Student: The target is autolysin from Clostridium neonatale, possibly a single domain of it: MQTGWIKDNERWYFLSQSGDMKTGWQYIDGAWYYLNEESDGYMGVMKTGWVYTGGKWYLLSESGKMNTGWIQDNGKWYYLNENGSMAVNTTVDGYSIGAYGSLL

The starting minibinder is: SPETVEELMELVHIKYMQKLGNMSLAEMDELEAEMLKVDAEAEKGNPDAMKMAEEVMAKIEAQ

The predicted pose of the binder on its target:
Amino acid sequence: MQTGWIKDNERWYFLSQSGDMKTGWQYIDGAWYYLNEESDGYMGVMKTGWVYTGGKWYLLSESGKMNTGWIQDNGKWYYLNENGSMAVNTTVDGYSIGAYGSLL
Amino acid sequence: SPETVEELMELVHIKYMQKLGNMSLAEMDELEAEMLKVDAEAEKGNPDAMKMAEEVMAKIEAQ
Repeated sequence: MQTGWIKDNERWYFLSQSGDMKTGWQYIDGAWYYLNEESDGYMGVMKTGWVYTGGKWYLLSESGKMNTGWIQDNGKWYYLNENGSMAVNTTVDGYSIGAYGSLL
Repeated sequence: SPETVEELMELVHIKYMQKLGNMSLAEMDELEAEMLKVDAEAEKGNPDAMKMAEEVMAKIEAQ
């Protein structure tokens, strides 16, 4: 029986101690990850990059870890709140952020 | 399938974020301005807002 992080066909999954595949947000070894919840053939796959879930945007690193704070992606600045959600239509540290999350 | 401008603009935003690596900063600025224009027209009740959203989606898909 396999448990923990499993790589299968170039995709990462996380299995509980009982061998159950985890989905959704998971806190693992001090970091947040998002495991695909869609019944699209890729359920449980660790996501990287921009993810839209629960009505909010998140940015996962190449290792799958949730980012927080100021981050630059493709030449544009974004702010990820402490819960990981992208800030929109607000001011952070004196900088204005638009409806689509990028620094104005 | 989206039934409102707001639902379609959620899909537009998703596609836009998927295409970020394919665009220059100037192209991203232009598309964000167009997306904001659609939002503003939808808020005014412009009956063409759905068509405007579809046109922005097509531009993003072409990236």

Tutor: All structures and outcomes here are computed predictions, and none has been confirmed by experiment.

Student: What do M17W and M28W do together?

Tutor: Binder Met17 rests on target Trp50 and Trp57, and binder Met28 on target Asn74 and Lys76. The variant ranks far lower than the starting design, our reference, and has no reliable pose. Either bulky ring might crowd the interface.

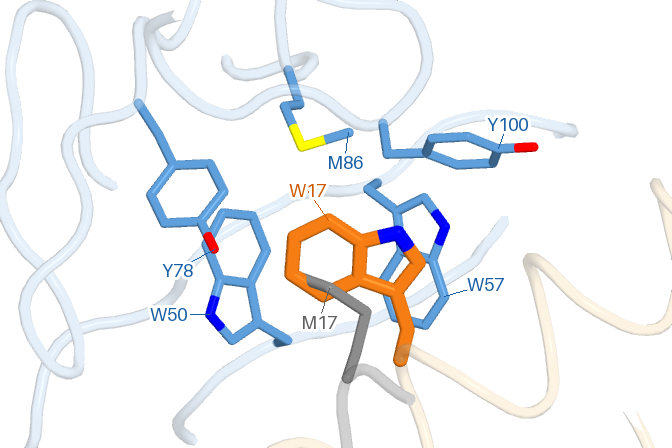
M17W beside target Trp50, Trp57 and Tyr78, with the old side chain gray, the new one orange and target residues blue. Dashes in these pictures mark polar contacts in a single prediction; the text follows the consensus of the predictions, so the two can differ.

Student: And L20W?

Tutor: Binder Leu20 lies against target Trp50. Tryptophan ranks far lower, and the binder cannot be placed confidently. Its broad, rigid ring may not fit there.

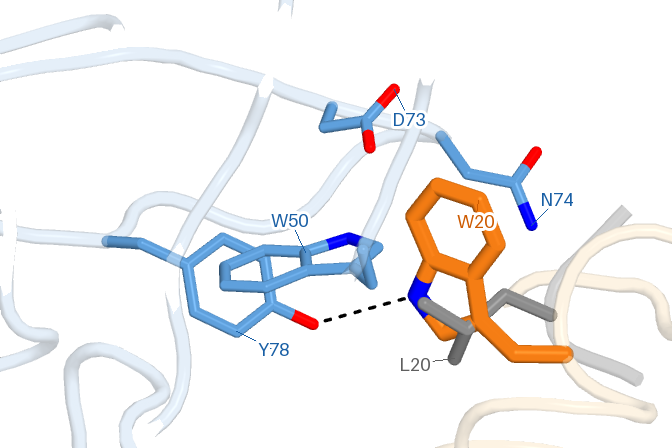
L20W with target Trp50, Asp73, Asn74 and Tyr78.

Student: What about E32H with M35A?

Tutor: Binder Glu32 forms a salt bridge with target Lys76 and a hydrogen bond with Ser102, while binder Met35 leans on target Tyr100. This pair ranks far lower, leaving the pose uncertain. Losing the negative charge, the nonpolar cover or both could be responsible.

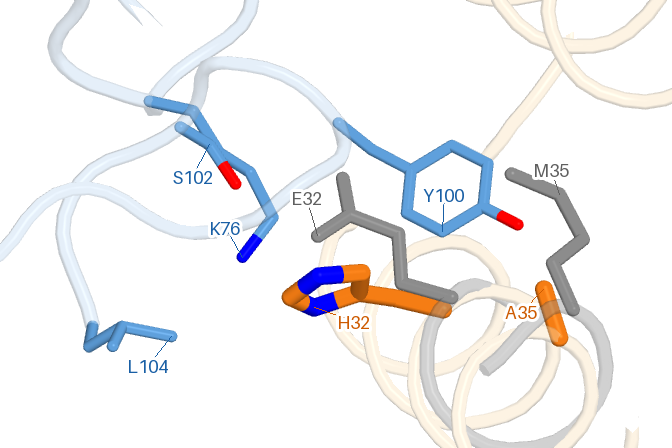
E32H and M35A with target Lys76, Tyr100 and Ser102.

Student: How do H13Q and G21S fare?

Tutor: Binder His13 hydrogen-bonds to target Trp57 and touches Tyr100; binder Gly21 only grazes target Asn74. The ranking is about unchanged, so the reference stays. Gln13 keeps histidine's contacts and Ser21 remains peripheral, though binder Glu32 loses its salt bridge. An amide seems able to fill histidine's role.

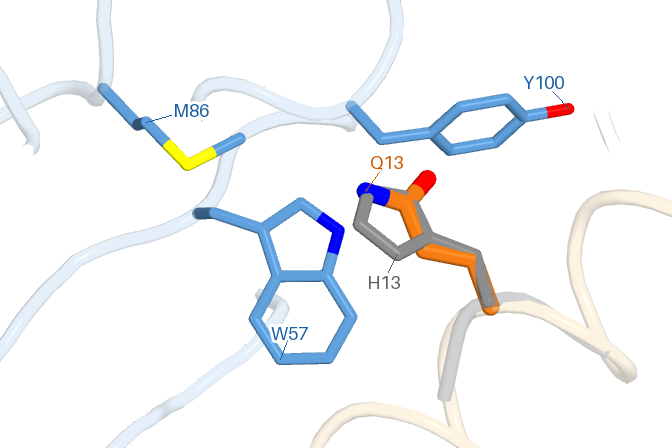
H13Q with target Trp57, Met86 and Tyr100.

Student: What happens with L20I and M28F?

Tutor: Binder Leu20 meets target Trp50, and binder Met28 meets target Asn74 and Lys76. Together the edits rank far lower, with no dependable pose. Isoleucine's early branch or phenylalanine's stiff ring could disturb the fit.

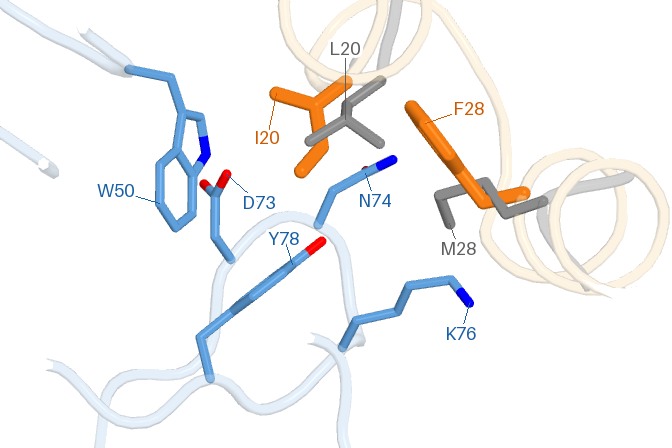
L20I and M28F with target Trp50, Asn74 and Lys76.

Student: And I14L with L25I?

Tutor: Binder Ile14 spans target Tyr52 and Trp57, and binder Leu25 sits over target Gly75. The variant ranks lower. Leu14 keeps Trp57 but loses Tyr52, while Ile25 still meets Gly75. Shape probably matters, since both edits preserve size and hydrophobicity.

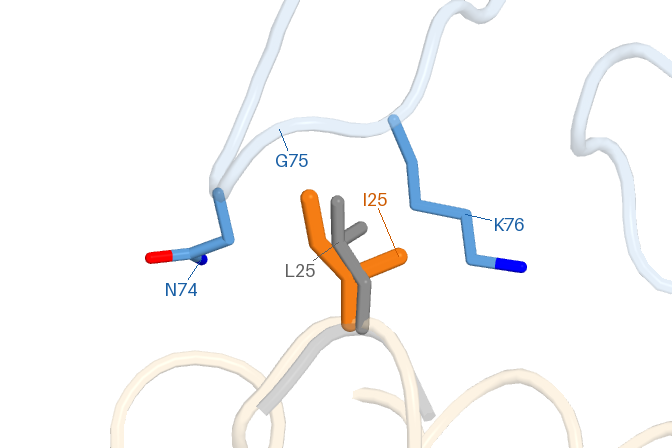
L25I with target Asn74, Gly75 and Lys76.

Student: What of L20M plus D29G?

Tutor: Binder Leu20 touches target Trp50, and binder Asp29 forms a salt bridge with target Lys76. These edits rank lower. Met20 retains Trp50, but Gly29 hardly reaches Lys76. The missing charge pair is a plausible cause, and glycine can also loosen a helix.

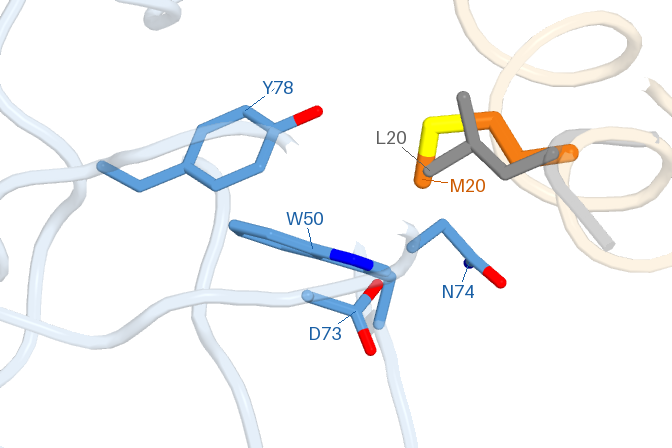
L20M with target Trp50, Asp73, Asn74 and Tyr78.

Student: What does L25T do alone?

Tutor: Binder Leu25 covers target Gly75. Threonine ranks lower, although it still touches that glycine. A shorter, more polar side chain may cover the exposed loop backbone less well.

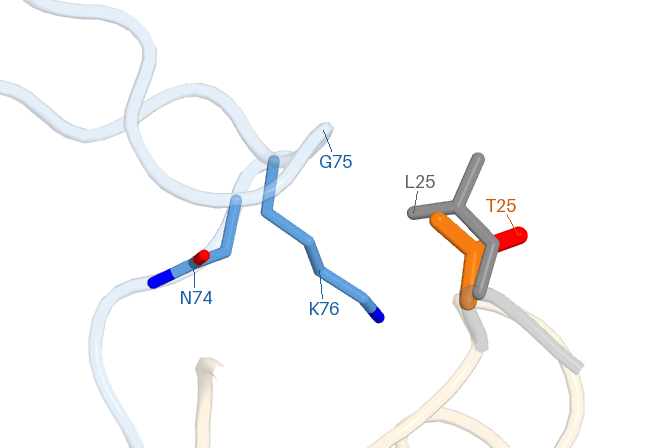
L25T with target Asn74, Gly75 and Lys76.

Student: And M35K?

Tutor: Binder Met35 lies on target Tyr100. With lysine the design ranks far lower and lacks a trustworthy pose. Both chains are flexible, so the likely trouble is a charge where nonpolar packing is needed.

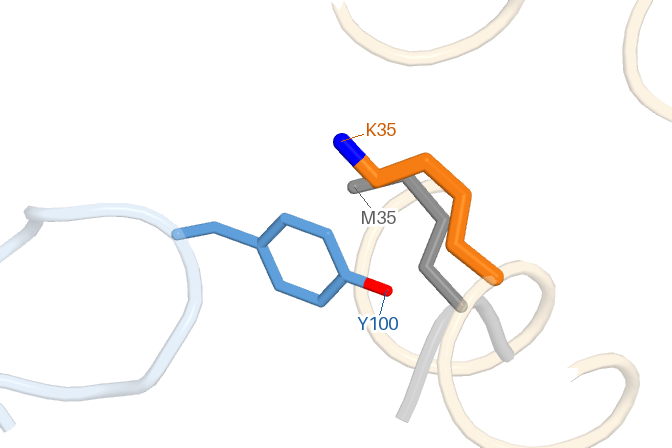
M35K with target Tyr100.

Student: How about H13N with M17F?

Tutor: Binder His13 hydrogen-bonds to target Trp57 and touches Tyr100, while binder Met17 rests on target Trp50 and Trp57. The variant ranks higher and becomes the reference, carrying both edits forward. Asn13 preserves histidine's contacts. Phe17 keeps both tryptophans and adds target Tyr78 and Met86, and binder Glu10 now meets target Tyr52. Phenylalanine may fill this aromatic pocket better than methionine, without tryptophan's bulk, but neither edit is tested alone.

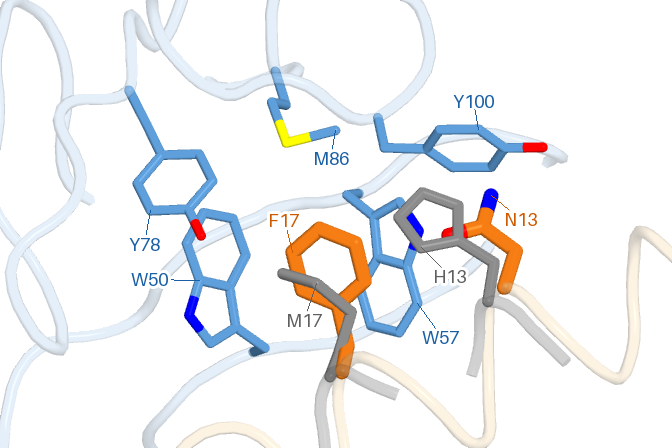
M17F and H13N with target Trp50, Trp57, Tyr78, Met86 and Tyr100.

Student: What does M35F do to that reference?

Tutor: Binder Met35 contacts target Tyr100. Phenylalanine ranks far lower, yet still touches the tyrosine, so the contacts don't explain the drop. Given the lysine result, this spot may need both flexibility and a nonpolar surface.

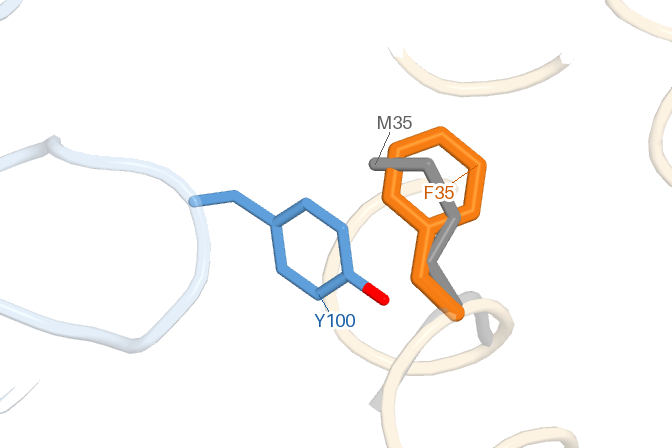
M35F with target Tyr100.

Student: And Y16T with L25V?

Tutor: Binder Tyr16 just brushes target Lys76, and binder Leu25 now lies against target Gly75 and Lys76. The combination ranks far lower, with no convincing pose. Valine may be too short, or Tyr16 may support the binder's own fold; either edit could be responsible.

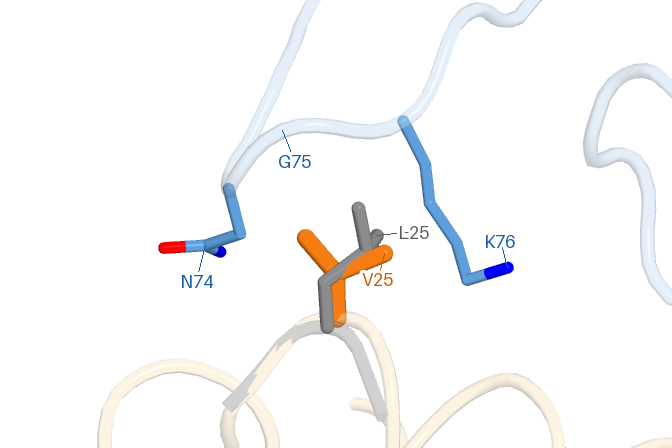
L25V, overlaid on the earlier design's pose, with target Asn74, Gly75 and Lys76.

Student: What about I14L with D39M?

Tutor: Binder Ile14 touches target Tyr52 and Trp57, and binder Asp39 hydrogen-bonds to target Tyr100. This variant ranks far lower, and its placement is uncertain. Methionine cannot replace the carboxylate as a hydrogen-bond partner, and leucine may again miss Tyr52.

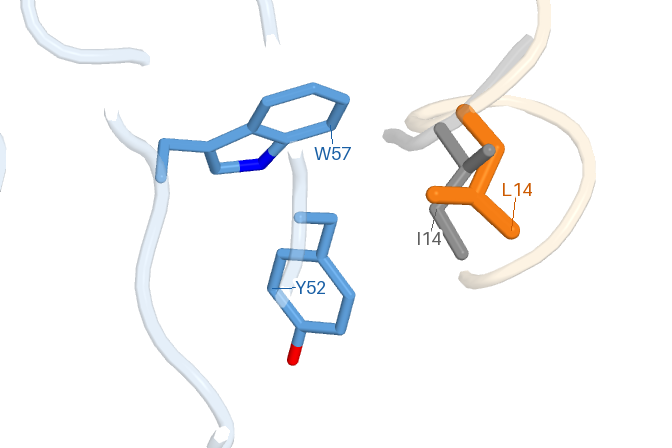
I14L with target Tyr52 and Trp57.

Student: How do L25F and E32L fare?

Tutor: Binder Leu25 covers target Gly75 and Lys76; binder Glu32 pairs with target Lys76 and hydrogen-bonds to Ser102. The result ranks lower. Phe25 keeps only Gly75, while Leu32 touches Lys76 and Tyr100 without either polar bond. The added nonpolar contact apparently cannot offset those losses.

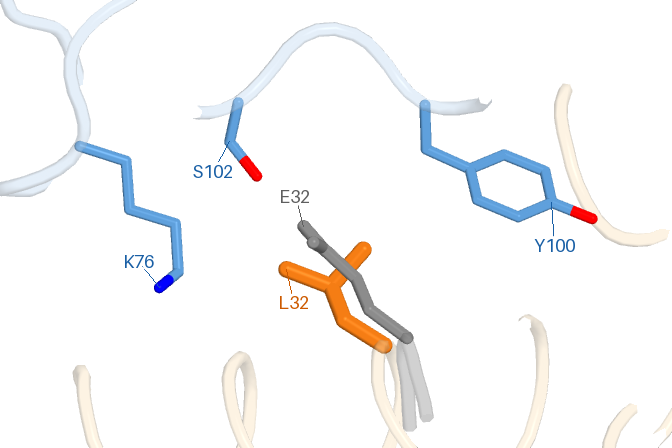
E32L with target Lys76, Tyr100 and Ser102.

Student: What happens with N13F?

Tutor: Binder Asn13 hydrogen-bonds to target Trp57 and touches Tyr100. The edit ranks far lower. Phe13 contacts both and adds target Met86, but the hydrogen bond is gone. Histidine, glutamine and asparagine all make that bond, suggesting it matters more than extra packing.

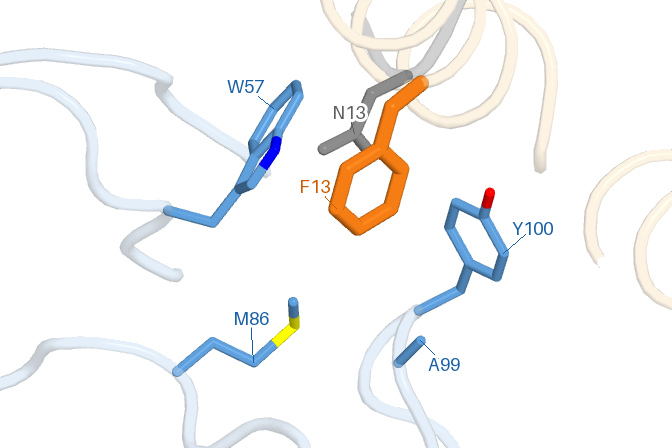
N13F with target Trp57, Met86 and Tyr100.

Student: And E32Y?

Tutor: Binder Glu32 links target Lys76 and Ser102. Tyrosine ranks far lower. It hydrogen-bonds to the target backbone at Gly98 and Ser102 and lies against Tyr100 and Leu104, but leaves Lys76. Like histidine and leucine, it lacks a negative charge, which probably matters here.

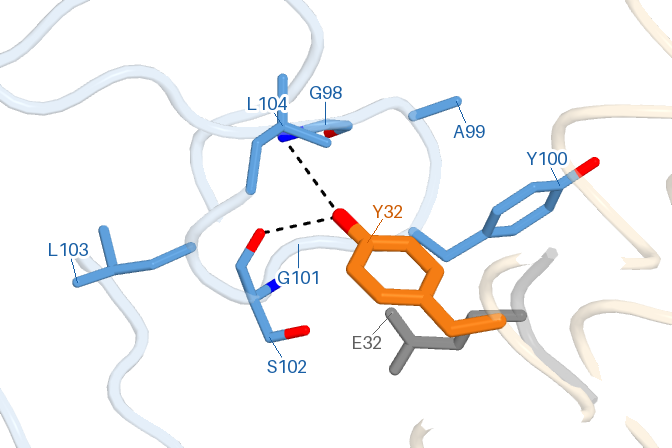
E32Y with target Gly98, Tyr100, Ser102 and Leu104.

Student: What does L20K do?

Tutor: Binder Leu20 rests on target Trp50. Lysine ranks higher, and this variant becomes the reference. Lys20 keeps Trp50 and adds a salt bridge to target Asp73, a hydrogen bond to Tyr78 and a backbone hydrogen bond with Asn74. Binder Met23 also gains a backbone hydrogen bond with Asn74. Lysine's slender stem seems to preserve the packing while its charged tip reaches partners that the nonpolar side chains cannot satisfy.

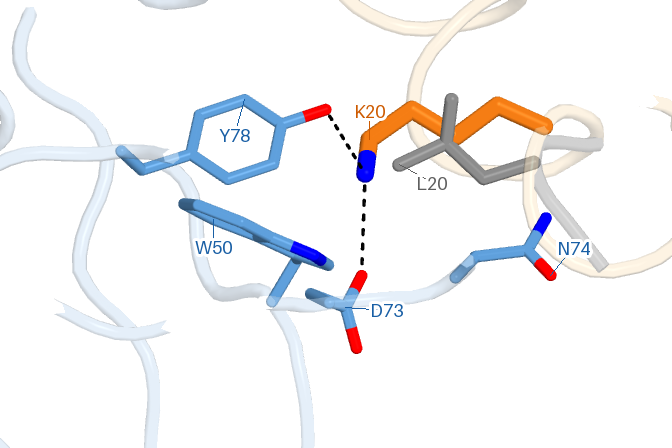
L20K with target Trp50, Asp73, Asn74 and Tyr78.

Student: Which design is best overall?

Tutor: The one carrying H13N, M17F and L20K, which ranks far higher than the start and has a confidently predicted interface: SPETVEELMELVNIKYFQKKGNMSLAEMDELEAEMLKVDAEAEKGNPDAMKMAEEVMAKIEAQ

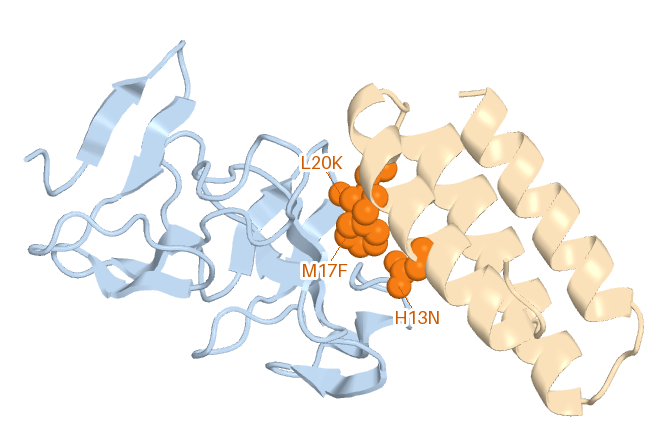
The final complex, with the target pale blue, the binder pale orange and side chains that differ from the start as orange spheres.

Student: So what does this target want from a binder?

Tutor: On the binder's first helix, the predictions favor a hydrogen-bonding side chain at 13 for target Trp57, isoleucine at 14 across Tyr52 and Trp57, and phenylalanine at 17 among Trp50, Trp57, Tyr78 and Met86. At 20 they favor lysine, lying along target Trp50 and reaching Asp73.

On the second helix, they favor keeping binder Leu25 and Met28 against the target loop from Asn74 to Lys76, and acids at 29 and 32 facing Lys76. Binder Met35, Leu36 and Asp39 surround target Tyr100. The preferences at 14, 17, 28, 29 and 39 rest on paired edits and are less certain, and 36 is untested.

The predictions argue against tryptophan at 20, phenylalanine at 13 or 35, lysine at 35, threonine at 25 and removing the acid at 32. Extra packing helps little when it appears to cost a well-placed hydrogen bond or salt bridge.